The target was mannan-binding lectin from Gadoidei.

Target sequence: MNKNSISTNEEMLHGEFLKSLNGNYRAVFQIDSNLVIYGTTALWHTDTAQTTGVRLVLQDDGNLVMVTHKKSIVWNTETKDKQVSQRMRLTLTDAGYLEITRDGEKIWTSENSKGTKP

Starting nanobody, numbered sequentially rather than by an antibody scheme: QVQLVESGGGSVQPGESLRLSCQASGRLISNYVMAWYRQAPGKQRELVARIKTNGGTVYGDSAWGRFTISRDNTRNTVYLQMTSLNVEDTAVYYCNGIEYDSSGVIPRGIYWGRGTQVTVSS

Predicted complex (target, then binder):
Amino acid sequence: MNKNSISTNEEMLHGEFLKSLNGNYRAVFQIDSNLVIYGTTALWHTDTAQTTGVRLVLQDDGNLVMVTHKKSIVWNTETKDKQVSQRMRLTLTDAGYLEITRDGEKIWTSENSKGTKP
Amino acid sequence: QVQLVESGGGSVQPGESLRLSCQASGRLISNYVMAWYRQAPGKQRELVARIKTNGGTVYGDSAWGRFTISRDNTRNTVYLQMTSLNVEDTAVYYCNGIEYDSSGVIPRGIYWGRGTQVTVSS
């Protein structure tokens, strides 16, 4: 896993991570169901440790969702749109934050959001 | 640093009960988040139940209402009481422990037992 991004309808499972291109940051979907951005220390997290989320999915409706085996949402970015896109991308930037783009336009960033637990 | 050994598995008929035990050694588990996972043939490992250091519990979708996780820190042991077992509960059951750092966010260690087989058949 040396990629810095995932695309439309791609998933991350427990233990998988994104790595920034400069090598300084990792975004890890941990076995405890937390999603954590690490530099030298933890910089940001979804606060979903010890919950039941098993996959993180970048949906074509624009939403990034963390779901259980039964597809229940335990966390999401609340970026759903009525129209789908085949050009979604979730990127861990070289500045150490996550960013969602839709058709090349930034629609969400971890710099100013922690997402939402329903 | 900690060793986890599961016991209590076996063969039972549908509707029966089993109690699994996870004996820890090497470290006291009172400061660990403990869990049971299971893996059926051909399936991914899934969370069954988790018990936090404060005693709070979380149950996976397949276990809700039928299984109970508990811990006995004086015996350094975690239990899974399983009731109303059915064929879909057939799996290897694994004990898991997570030690967190002082922030409570960063796992310092993640530990697994070798598993115990549970078989439910008529």
């Amino acid at each position: 896993m040396n990629k810095n991004s995932i695309s439309t309808n791609e998933e991350m499972l427990h233990g998988e991570f994104l790595k920034s291109l400069n090598g300084n940051y990792r975004a890890v979907f941990q076995i405890d169901s937390n999603l954590v951005i690490y530099g030298t220390t933890a910089l940001w997290h979804t606060d979903t440790a010890q919950t039941t989320g098993v996959r993180l999915v970048l949906q074509d409706d624009g939403n990034l969702v963390m779901v259980t085996h039964k597809k229940s949402i335990v966390w999401n970015t609340e970026t759903k749109d009525k129209q789908v896109s085949q050009r979604m991308r979730l990127t861990l930037t070289d500045a150490g934050y996550l960013e969602i783009t839709r058709d090349g336009e930034k629609i969400w960033t971890s710099e100013n959001s922690k997402g939402t637990k329903p | 640093q900690v060793q986890l050994v599961e016991s209590g598995g076996g063969s039972v008929q549908p509707g029966e009960s089993l109690r699994l035990s996870c004996q820890a050694s090497g470290r006291l588990i009172s400061n660990y988040v403990m869990a049971w996972y299971r893996q059926a043939p051909g399936k991914q490992r899934e969370l069954v139940a988790r018990i936090k250091t404060n005693g709070g519990t979380v149950y996976g979708d397949s276990a809700w209402g039928r299984f109970t996780i508990s811990r006995d820190n004086t015996r350094n042991t975690v239990y899974l009481q399983m009731t109303s077992l059915n064929v879909e509960d057939t799996a290897v059951y694994y004990c898991n422990g997570i030690e967190y750092d002082s922030s409570g966010v960063i796992p310092r260690g993640i530990y697994w037992g070798r598993g115990t087989q549970v078989t439910v058949s008529s």

All structures and binding outcomes were computed predictions, and none was tested by experiment.

Carrying p.Lys52His and p.Ile98Met, the round 1 nanobody was predicted to bind more weakly than the starting design, which remained the parent sequence. Lys52 in CDR2 had rested against target Gln50, while Ile98 in CDR3 had grazed target Ile31 and Asp32. The variant could not be placed reliably, leaving no new contacts to explain the decline.

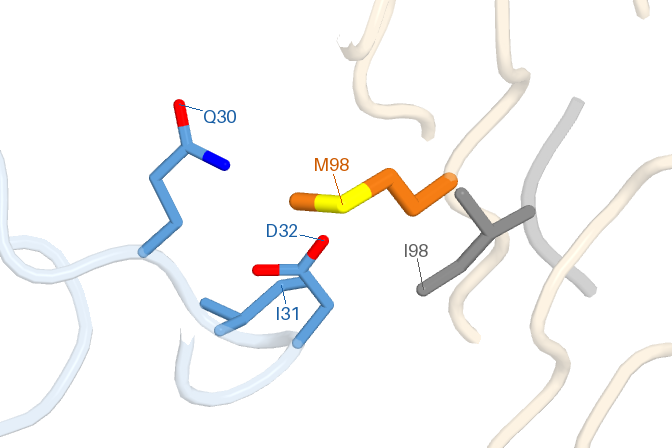
Binder mutation p.Ile98Met beside target Gln30, Ile31 and Asp32, with the old side chain gray, the new one orange and target residues blue. In every panel, a dashed line is a polar contact in that particular model; a bond that most other predictions lack is treated as absent in the text.

Against the target, the p.Arg50Tyr and p.Tyr59Phe form in round 2 was predicted to perform far better, and it became the parent sequence. In CDR2, Tyr50 preserved the packing against target Gln50 but hydrogen-bonded to the target backbone at Asp32 instead of Thr51. Phe59, like the tyrosine before it, only brushed target Thr52. The relocated bond may have helped, although neither mutation was tested alone.

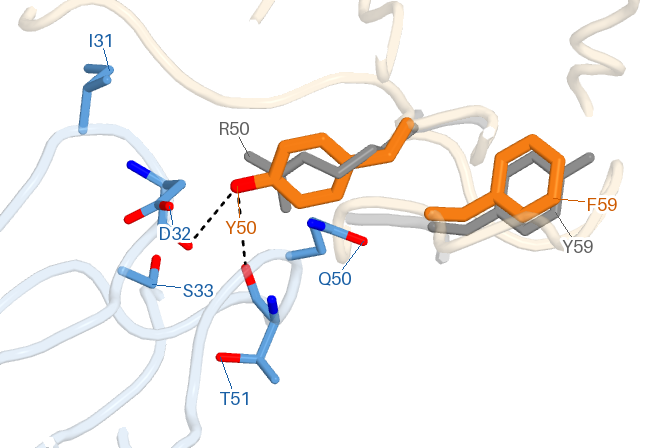
Mutations p.Arg50Tyr and p.Tyr59Phe with target Asp32, Gln50 and Thr51.

In the presence of p.Tyr50Arg and p.Ile106Phe in round 3, modelled binding appeared essentially unaffected, and the parent sequence was kept. Arg50 bonded to the target backbone at Gln50 and Thr51 rather than Asp32, and Lys52 lost its packing against target Gln50. In CDR3, Phe106 still met target Ala42 but exchanged Tyr38 for Val36 and His45. These gains and losses may have offset each other.

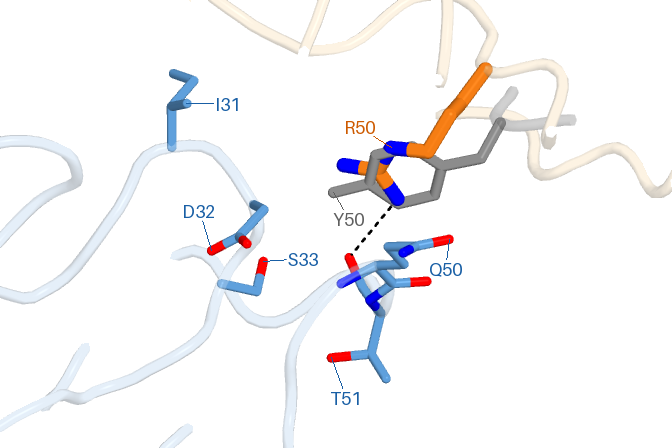
Mutation p.Tyr50Arg with target Asp32, Gln50 and Thr51.

Carrying p.Val33Asn, p.Tyr100Asn and p.Pro107Leu, the round 4 nanobody was predicted to be a far weaker binder and was discarded. Val33 in CDR1 had packed against target Gln50, Tyr100 in CDR3 had hydrogen-bonded to target Asp32 and Gln50, and Pro107 had lain against target Gln30. No dependable binding arrangement emerged, possibly because CDR3 lost its aromatic reach and its proline constraint together.

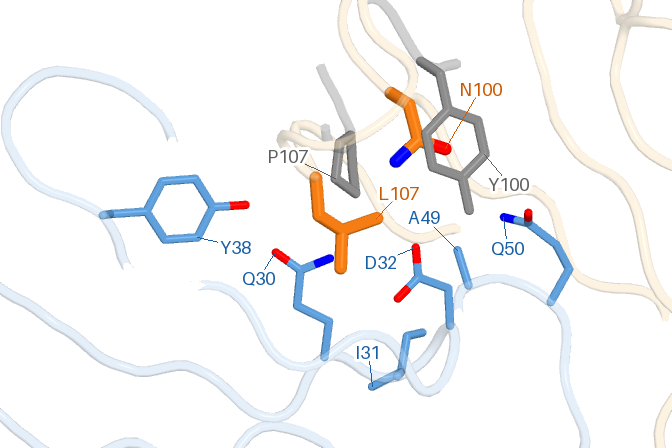
Mutations p.Pro107Leu and p.Tyr100Asn with target Gln30, Asp32 and Gln50.

In round 5, the p.Ile98Leu and p.Ile110Val form performed far worse against the target in the prediction and was dropped. Both CDR3 isoleucines had only skimmed target Ile31, with Ile98 also near target Asp32. Such light contacts did not explain why the variant lacked a well-defined placement.

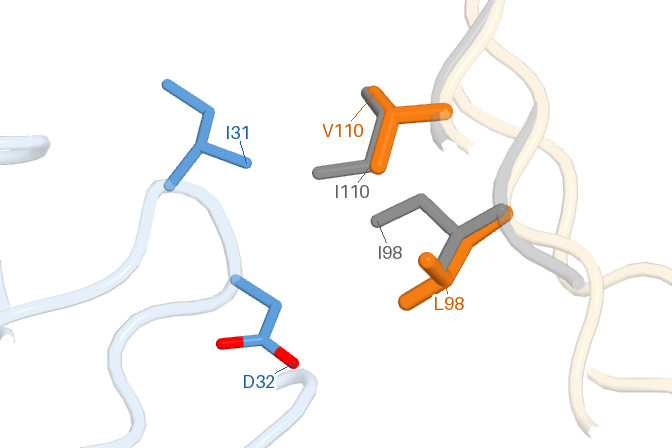
Mutations p.Ile98Leu and p.Ile110Val, overlaid on the parent pose, with target Ile31 and Asp32.

With p.Val33Ser, p.Tyr50Arg and p.Ile106Val present in round 6, predicted binding appeared enhanced, and all three entered the parent sequence. Ser33 added a hydrogen bond to target Gln50 while still packing against it, and the unchanged binder Thr53 gained backbone and side-chain bonds to the same residue. Binder Val58 also settled against target Thr52. Arg50 stayed against target Gln50 without the bond to the Asp32 backbone, and Val106 retained target Tyr38 but not Ala42. Small hydroxyl side chains pair well with a glutamine amide, so the new bonding around target Gln50 plausibly contributed.

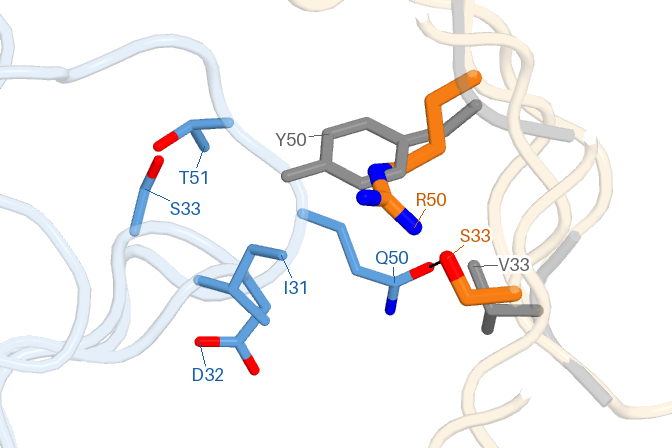
Mutations p.Tyr50Arg and p.Val33Ser with target Asp32, Gln50 and Thr51.

Carrying p.Ser33Trp, p.Val58Pro and p.Tyr100Glu, the round 7 nanobody was expected to bind more weakly than the parent sequence and was not retained. It adopted a different orientation, with Trp33 against target Ile31 instead of Gln50. Pro58 in CDR2 only grazed target Thr52, and Glu100 made no persistent contact. Tryptophan was probably too bulky for the serine's site, and glutamate may have been repelled by target Asp32, the tyrosine's former partner.

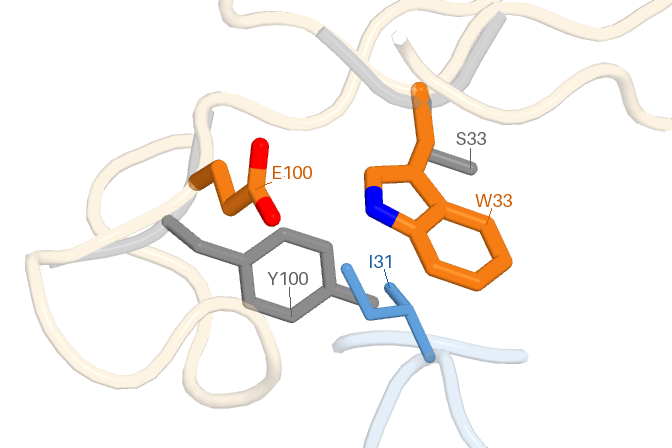
Mutations p.Tyr100Glu and p.Ser33Trp near target Ile31, with the parent binder overlaid on the new pose.

Against the target, the p.Thr53Leu, p.Val105Tyr and p.Pro107Leu form in round 8 was computed to perform far worse and was set aside. Thr53 in CDR2 had bonded to target Gln50, Val105 in CDR3 had packed against target Val36 and His45, and Pro107 had met target Gln30. The variant's position was uncertain, but removal of the threonine hydroxyl and crowding in CDR3 were both plausible causes.

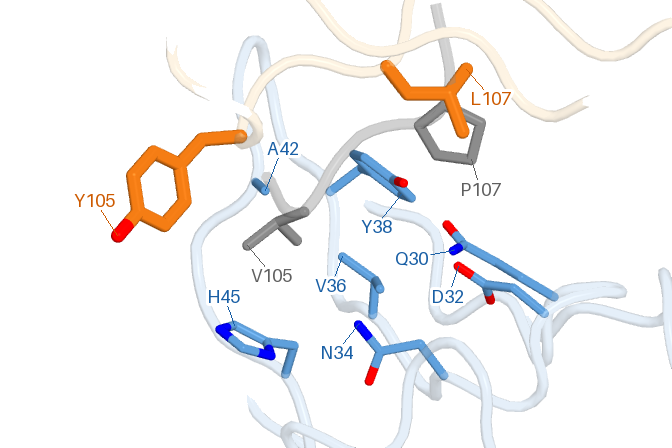
Mutations p.Val105Tyr and p.Pro107Leu, overlaid on the parent pose, with target Gln30, Val36 and His45.

In the presence of p.Ile98Val, p.Tyr100Arg and p.Pro107Thr in round 9, modelled binding appeared greatly diminished, so the parent sequence stood. Ile98 had packed against target Asp32, Tyr100 had hydrogen-bonded to it, and Pro107 had rested on target Gln30. Although arginine can pair with aspartate, this combination gave no reliable complex.

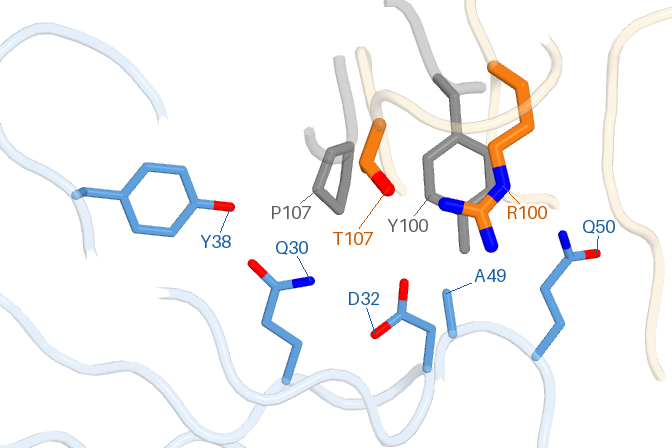
Mutations p.Tyr100Arg and p.Pro107Thr, overlaid on the parent pose, with target Gln30, Asp32 and Gln50.

Carrying p.Ile98Phe, p.Pro107Ile and p.Ile110Leu, the round 10 nanobody was predicted to bind far more weakly and was rejected. Packing nevertheless broadened: Phe98 reached target Ile31, Asp32 and Gln50, Ile107 met target Gln30 and Asp32, and Leu110 lay against target Ile31. The Val105 backbone also gained a bond to target Gln30. However, binder Ser33 lost its packing against target Gln50 and Thr53 lost its bonds there, suggesting that extra hydrophobic contact could not replace the fit around this glutamine.

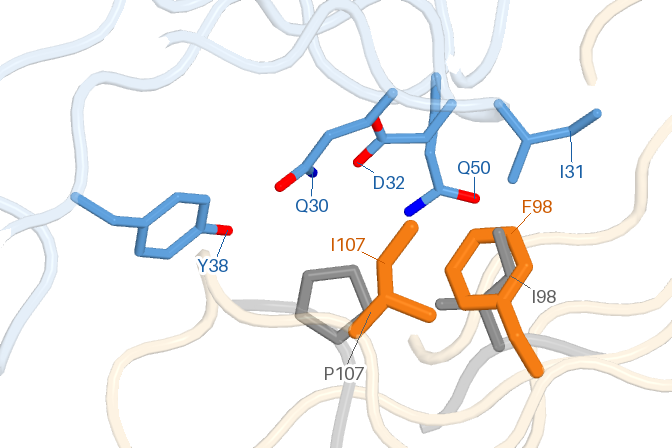
Mutations p.Pro107Ile and p.Ile98Phe with target Gln30, Ile31, Asp32 and Gln50.

In round 11, the p.Val58Glu, p.Val106Ser and p.Pro107Ala form was predicted to perform worse against the target than the parent sequence, which was retained. Glu58 maintained the packing against target Thr52. Ser106 only brushed target Tyr38 and Ala42, while Ala107 left target Gln30 and scarcely reached Tyr38. The smaller side chains probably covered this patch too thinly.

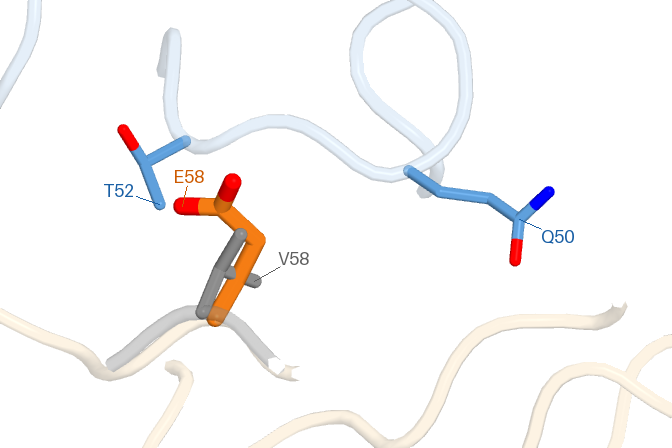
Mutation p.Val58Glu with target Gln50 and Thr52.

With p.Val105Ile, p.Val106Pro and p.Pro107Asn present in round 12, computed binding appeared sharply diminished, and none was kept. This CDR3 stretch had covered target Gln30, Val36, Tyr38 and His45, whereas the variant could not be positioned with confidence. Moving the proline by one residue may have distorted the loop.

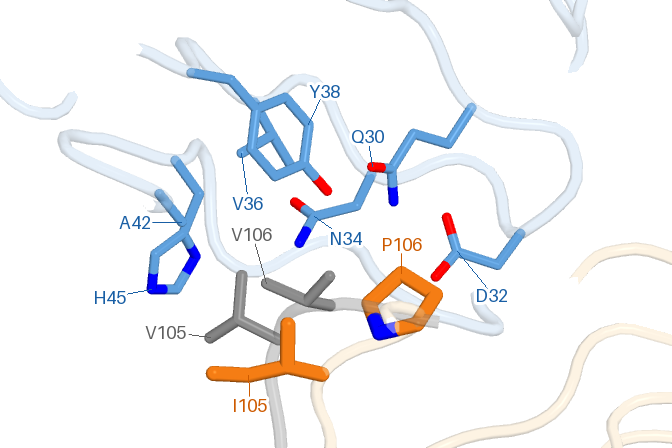
Mutations p.Val105Ile and p.Val106Pro with target Val36, Tyr38 and His45.

Carrying p.Ser33Thr, p.Thr53Ile and p.Ile110Leu, the round 13 nanobody was expected to be a far weaker binder and was discarded. Binder Ser33 and Thr53 had both hydrogen-bonded to target Gln50, while Ile110 had grazed target Ile31. No trustworthy arrangement was found. As in round 8, position 53 lost its hydroxyl, though again alongside other changes.

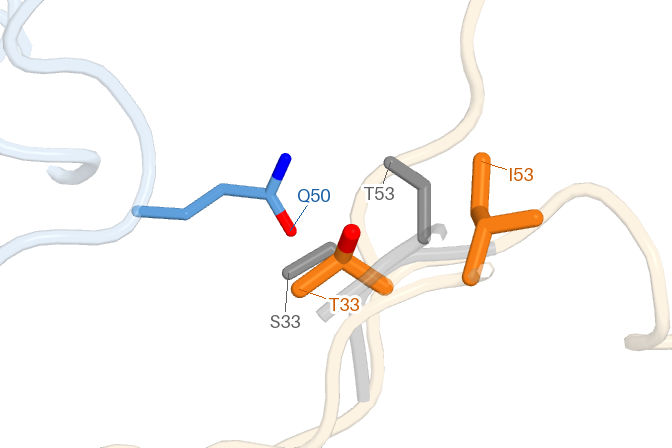
Mutations p.Ser33Thr and p.Thr53Ile, overlaid on the parent pose, with target Gln50.

Against the target, the p.Ile98Thr and p.Tyr100Arg form in round 14 was predicted to perform far worse and was dropped. Both original residues had engaged target Asp32, with Tyr100 also against target Gln50, and the variant had no settled placement. Unlike round 9, this round preserved Pro107, indicating that changes at positions 98 and 100 could together suffice to disrupt the interface.

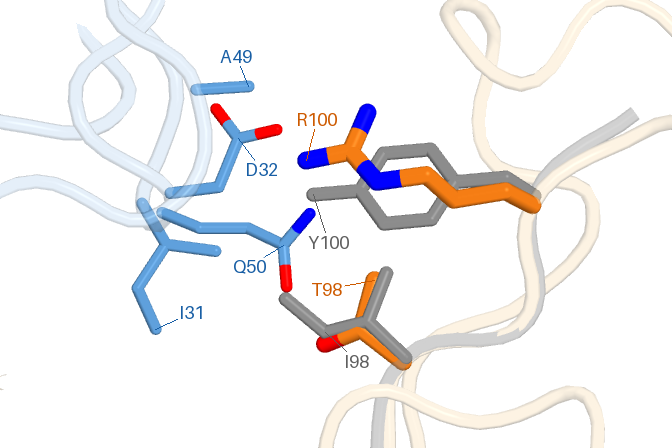
Mutations p.Tyr100Arg and p.Ile98Thr, overlaid on the parent pose, with target Asp32 and Gln50.

In the presence of p.Phe59Tyr, p.Ile98Leu and p.Pro107Ala in round 15, predicted binding appeared much diminished, leaving the parent sequence unchanged. Phe59 had skimmed target Thr52, while Ile98 and Pro107 had packed against target Asp32 and Gln30, respectively. As with the Leu98 variant of round 5, the complex was poorly defined, hinting that isoleucine's branching mattered.

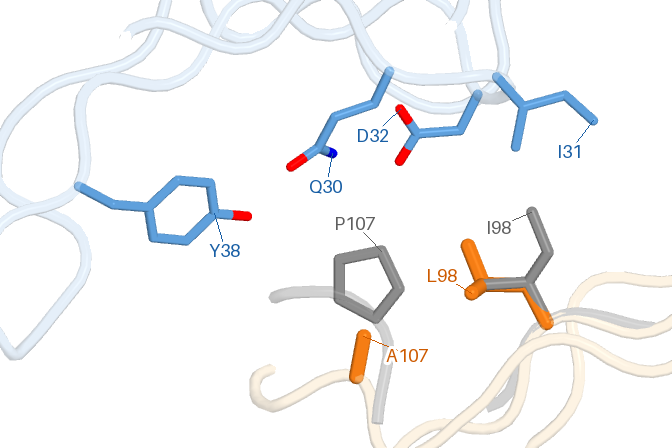
Mutations p.Pro107Ala and p.Ile98Leu, overlaid on the parent pose, with target Gln30 and Asp32.

Carrying p.Lys52Leu, p.Phe59Tyr and p.Val105Gly, the round 16 nanobody was modelled as a far weaker binder and was not retained. Lys52 had flanked target Gln50, Phe59 had lain near target Thr52, and Val105 had covered target Val36 and His45. New contacts could not be assigned, but glycine may have both removed packing and loosened CDR3.

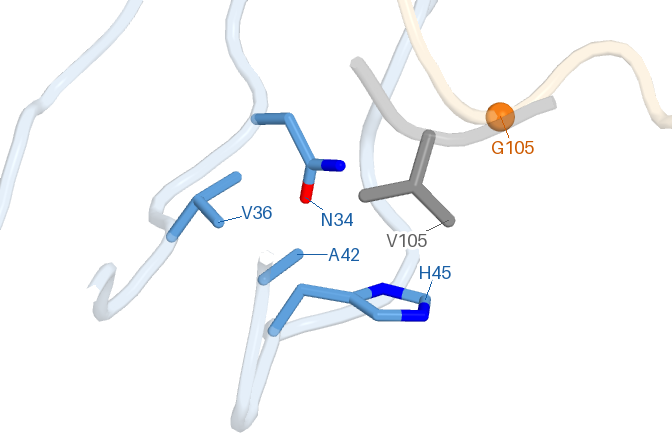
Mutation p.Val105Gly with target Val36, Ala42 and His45.

In round 17, the p.Leu28Ile, p.Phe59Arg and p.Val106Arg form was predicted to perform better against the target, and it became the parent sequence. Arg106 kept the packing against target Tyr38 and added a hydrogen bond to the target Thr40 backbone. Position 28 in CDR1 still made no lasting contact, and position 59 still only grazed target Thr52. Elsewhere, framework Asp61 gained a bond to target Thr68, and Val105 gained a backbone bond to target Gln30 and packing against target Ala42. Val58 and Tyr100 ceased packing against target Thr52 and Gln50, respectively. Arg106, with a long stem and a polar tip, was the likeliest contributor, although it was not tested alone.

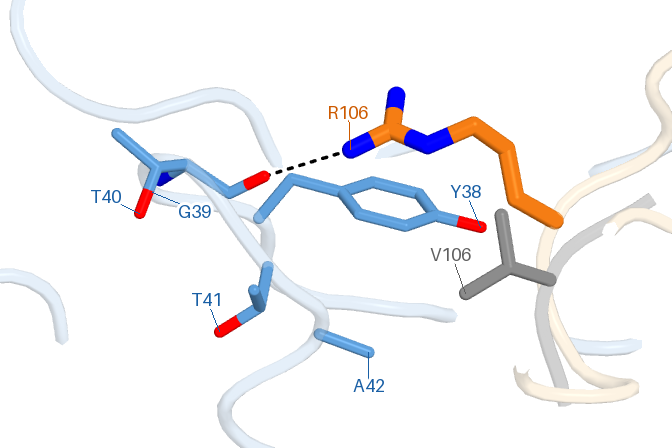
Mutation p.Val106Arg with target Tyr38, Thr40 and Ala42.

With p.Tyr100Phe, p.Arg106His and p.Pro107Ala present in round 18, modelled binding appeared greatly diminished, and the parent sequence was kept. Phe100 packed against target Asp32 and Gln50 but lacked the hydroxyl to bond with Asp32. His106 retained target Tyr38 without the bond to Thr40, and Ala107 only brushed target Gln30 and Tyr38. In the framework, Glu46 lost its packing against target His69 and Asp61 its bond to target Thr68. Ring packing apparently did not compensate for these losses.

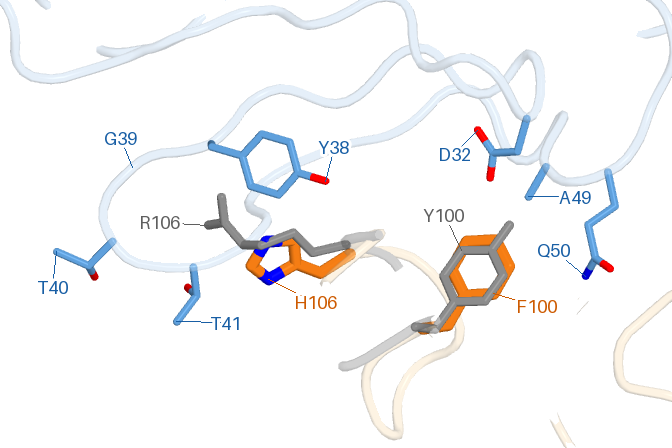
Mutations p.Tyr100Phe and p.Arg106His with target Asp32, Tyr38, Thr40 and Gln50.

The best design overall came from round 17. It had a confidently modelled interface and was predicted to bind far better than the starting nanobody, from which it differed by p.Leu28Ile, p.Val33Ser, p.Tyr59Arg and p.Ile106Arg.

Final sequence: QVQLVESGGGSVQPGESLRLSCQASGRIISNYSMAWYRQAPGKQRELVARIKTNGGTVRGDSAWGRFTISRDNTRNTVYLQMTSLNVEDTAVYYCNGIEYDSSGVRPRGIYWGRGTQVTVSS

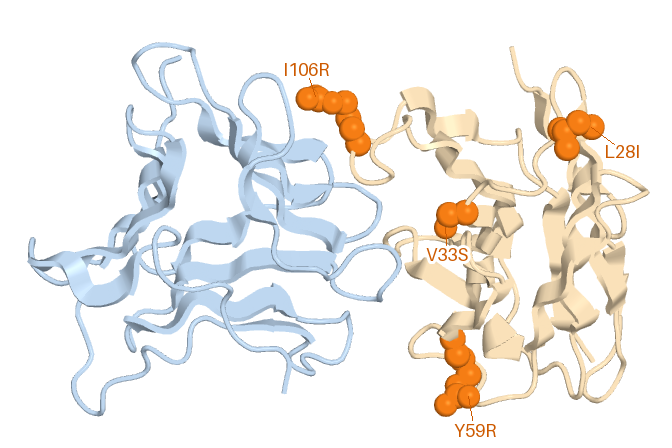
The whole final complex, with the target pale blue, the binder pale orange and side chains that differ from the start as orange spheres.

Overall, the predictions favored a binder that surrounded target Gln50, with small hydroxyl residues at positions 33 and 53 for hydrogen bonding and Arg50 and Lys52 for packing; tyrosine was also accommodated at position 50. At target Ile31 and Asp32, they favored Ile98, Ile110 and Trp112 for packing and Tyr100 for both its ring and its hydroxyl. Further along CDR3, the preferred set was a compact Val105 against target Val36, Ala42 and His45, a long Arg106 reaching past target Tyr38 to the Thr40 backbone, and Pro107 against target Gln30. Framework Glu46 and Asp61 supplied acidic partners for the target loop from Thr68 to Lys70.

The predictions disfavored variants with a bulky residue at binder position 33, a hydrophobic one at 53, or any tested replacement of Lys52, Ile98, Tyr100, Val105, Pro107 or Ile110, even a conservative one. Because mutations were always made in groups, these preferences for individual positions remained inferences.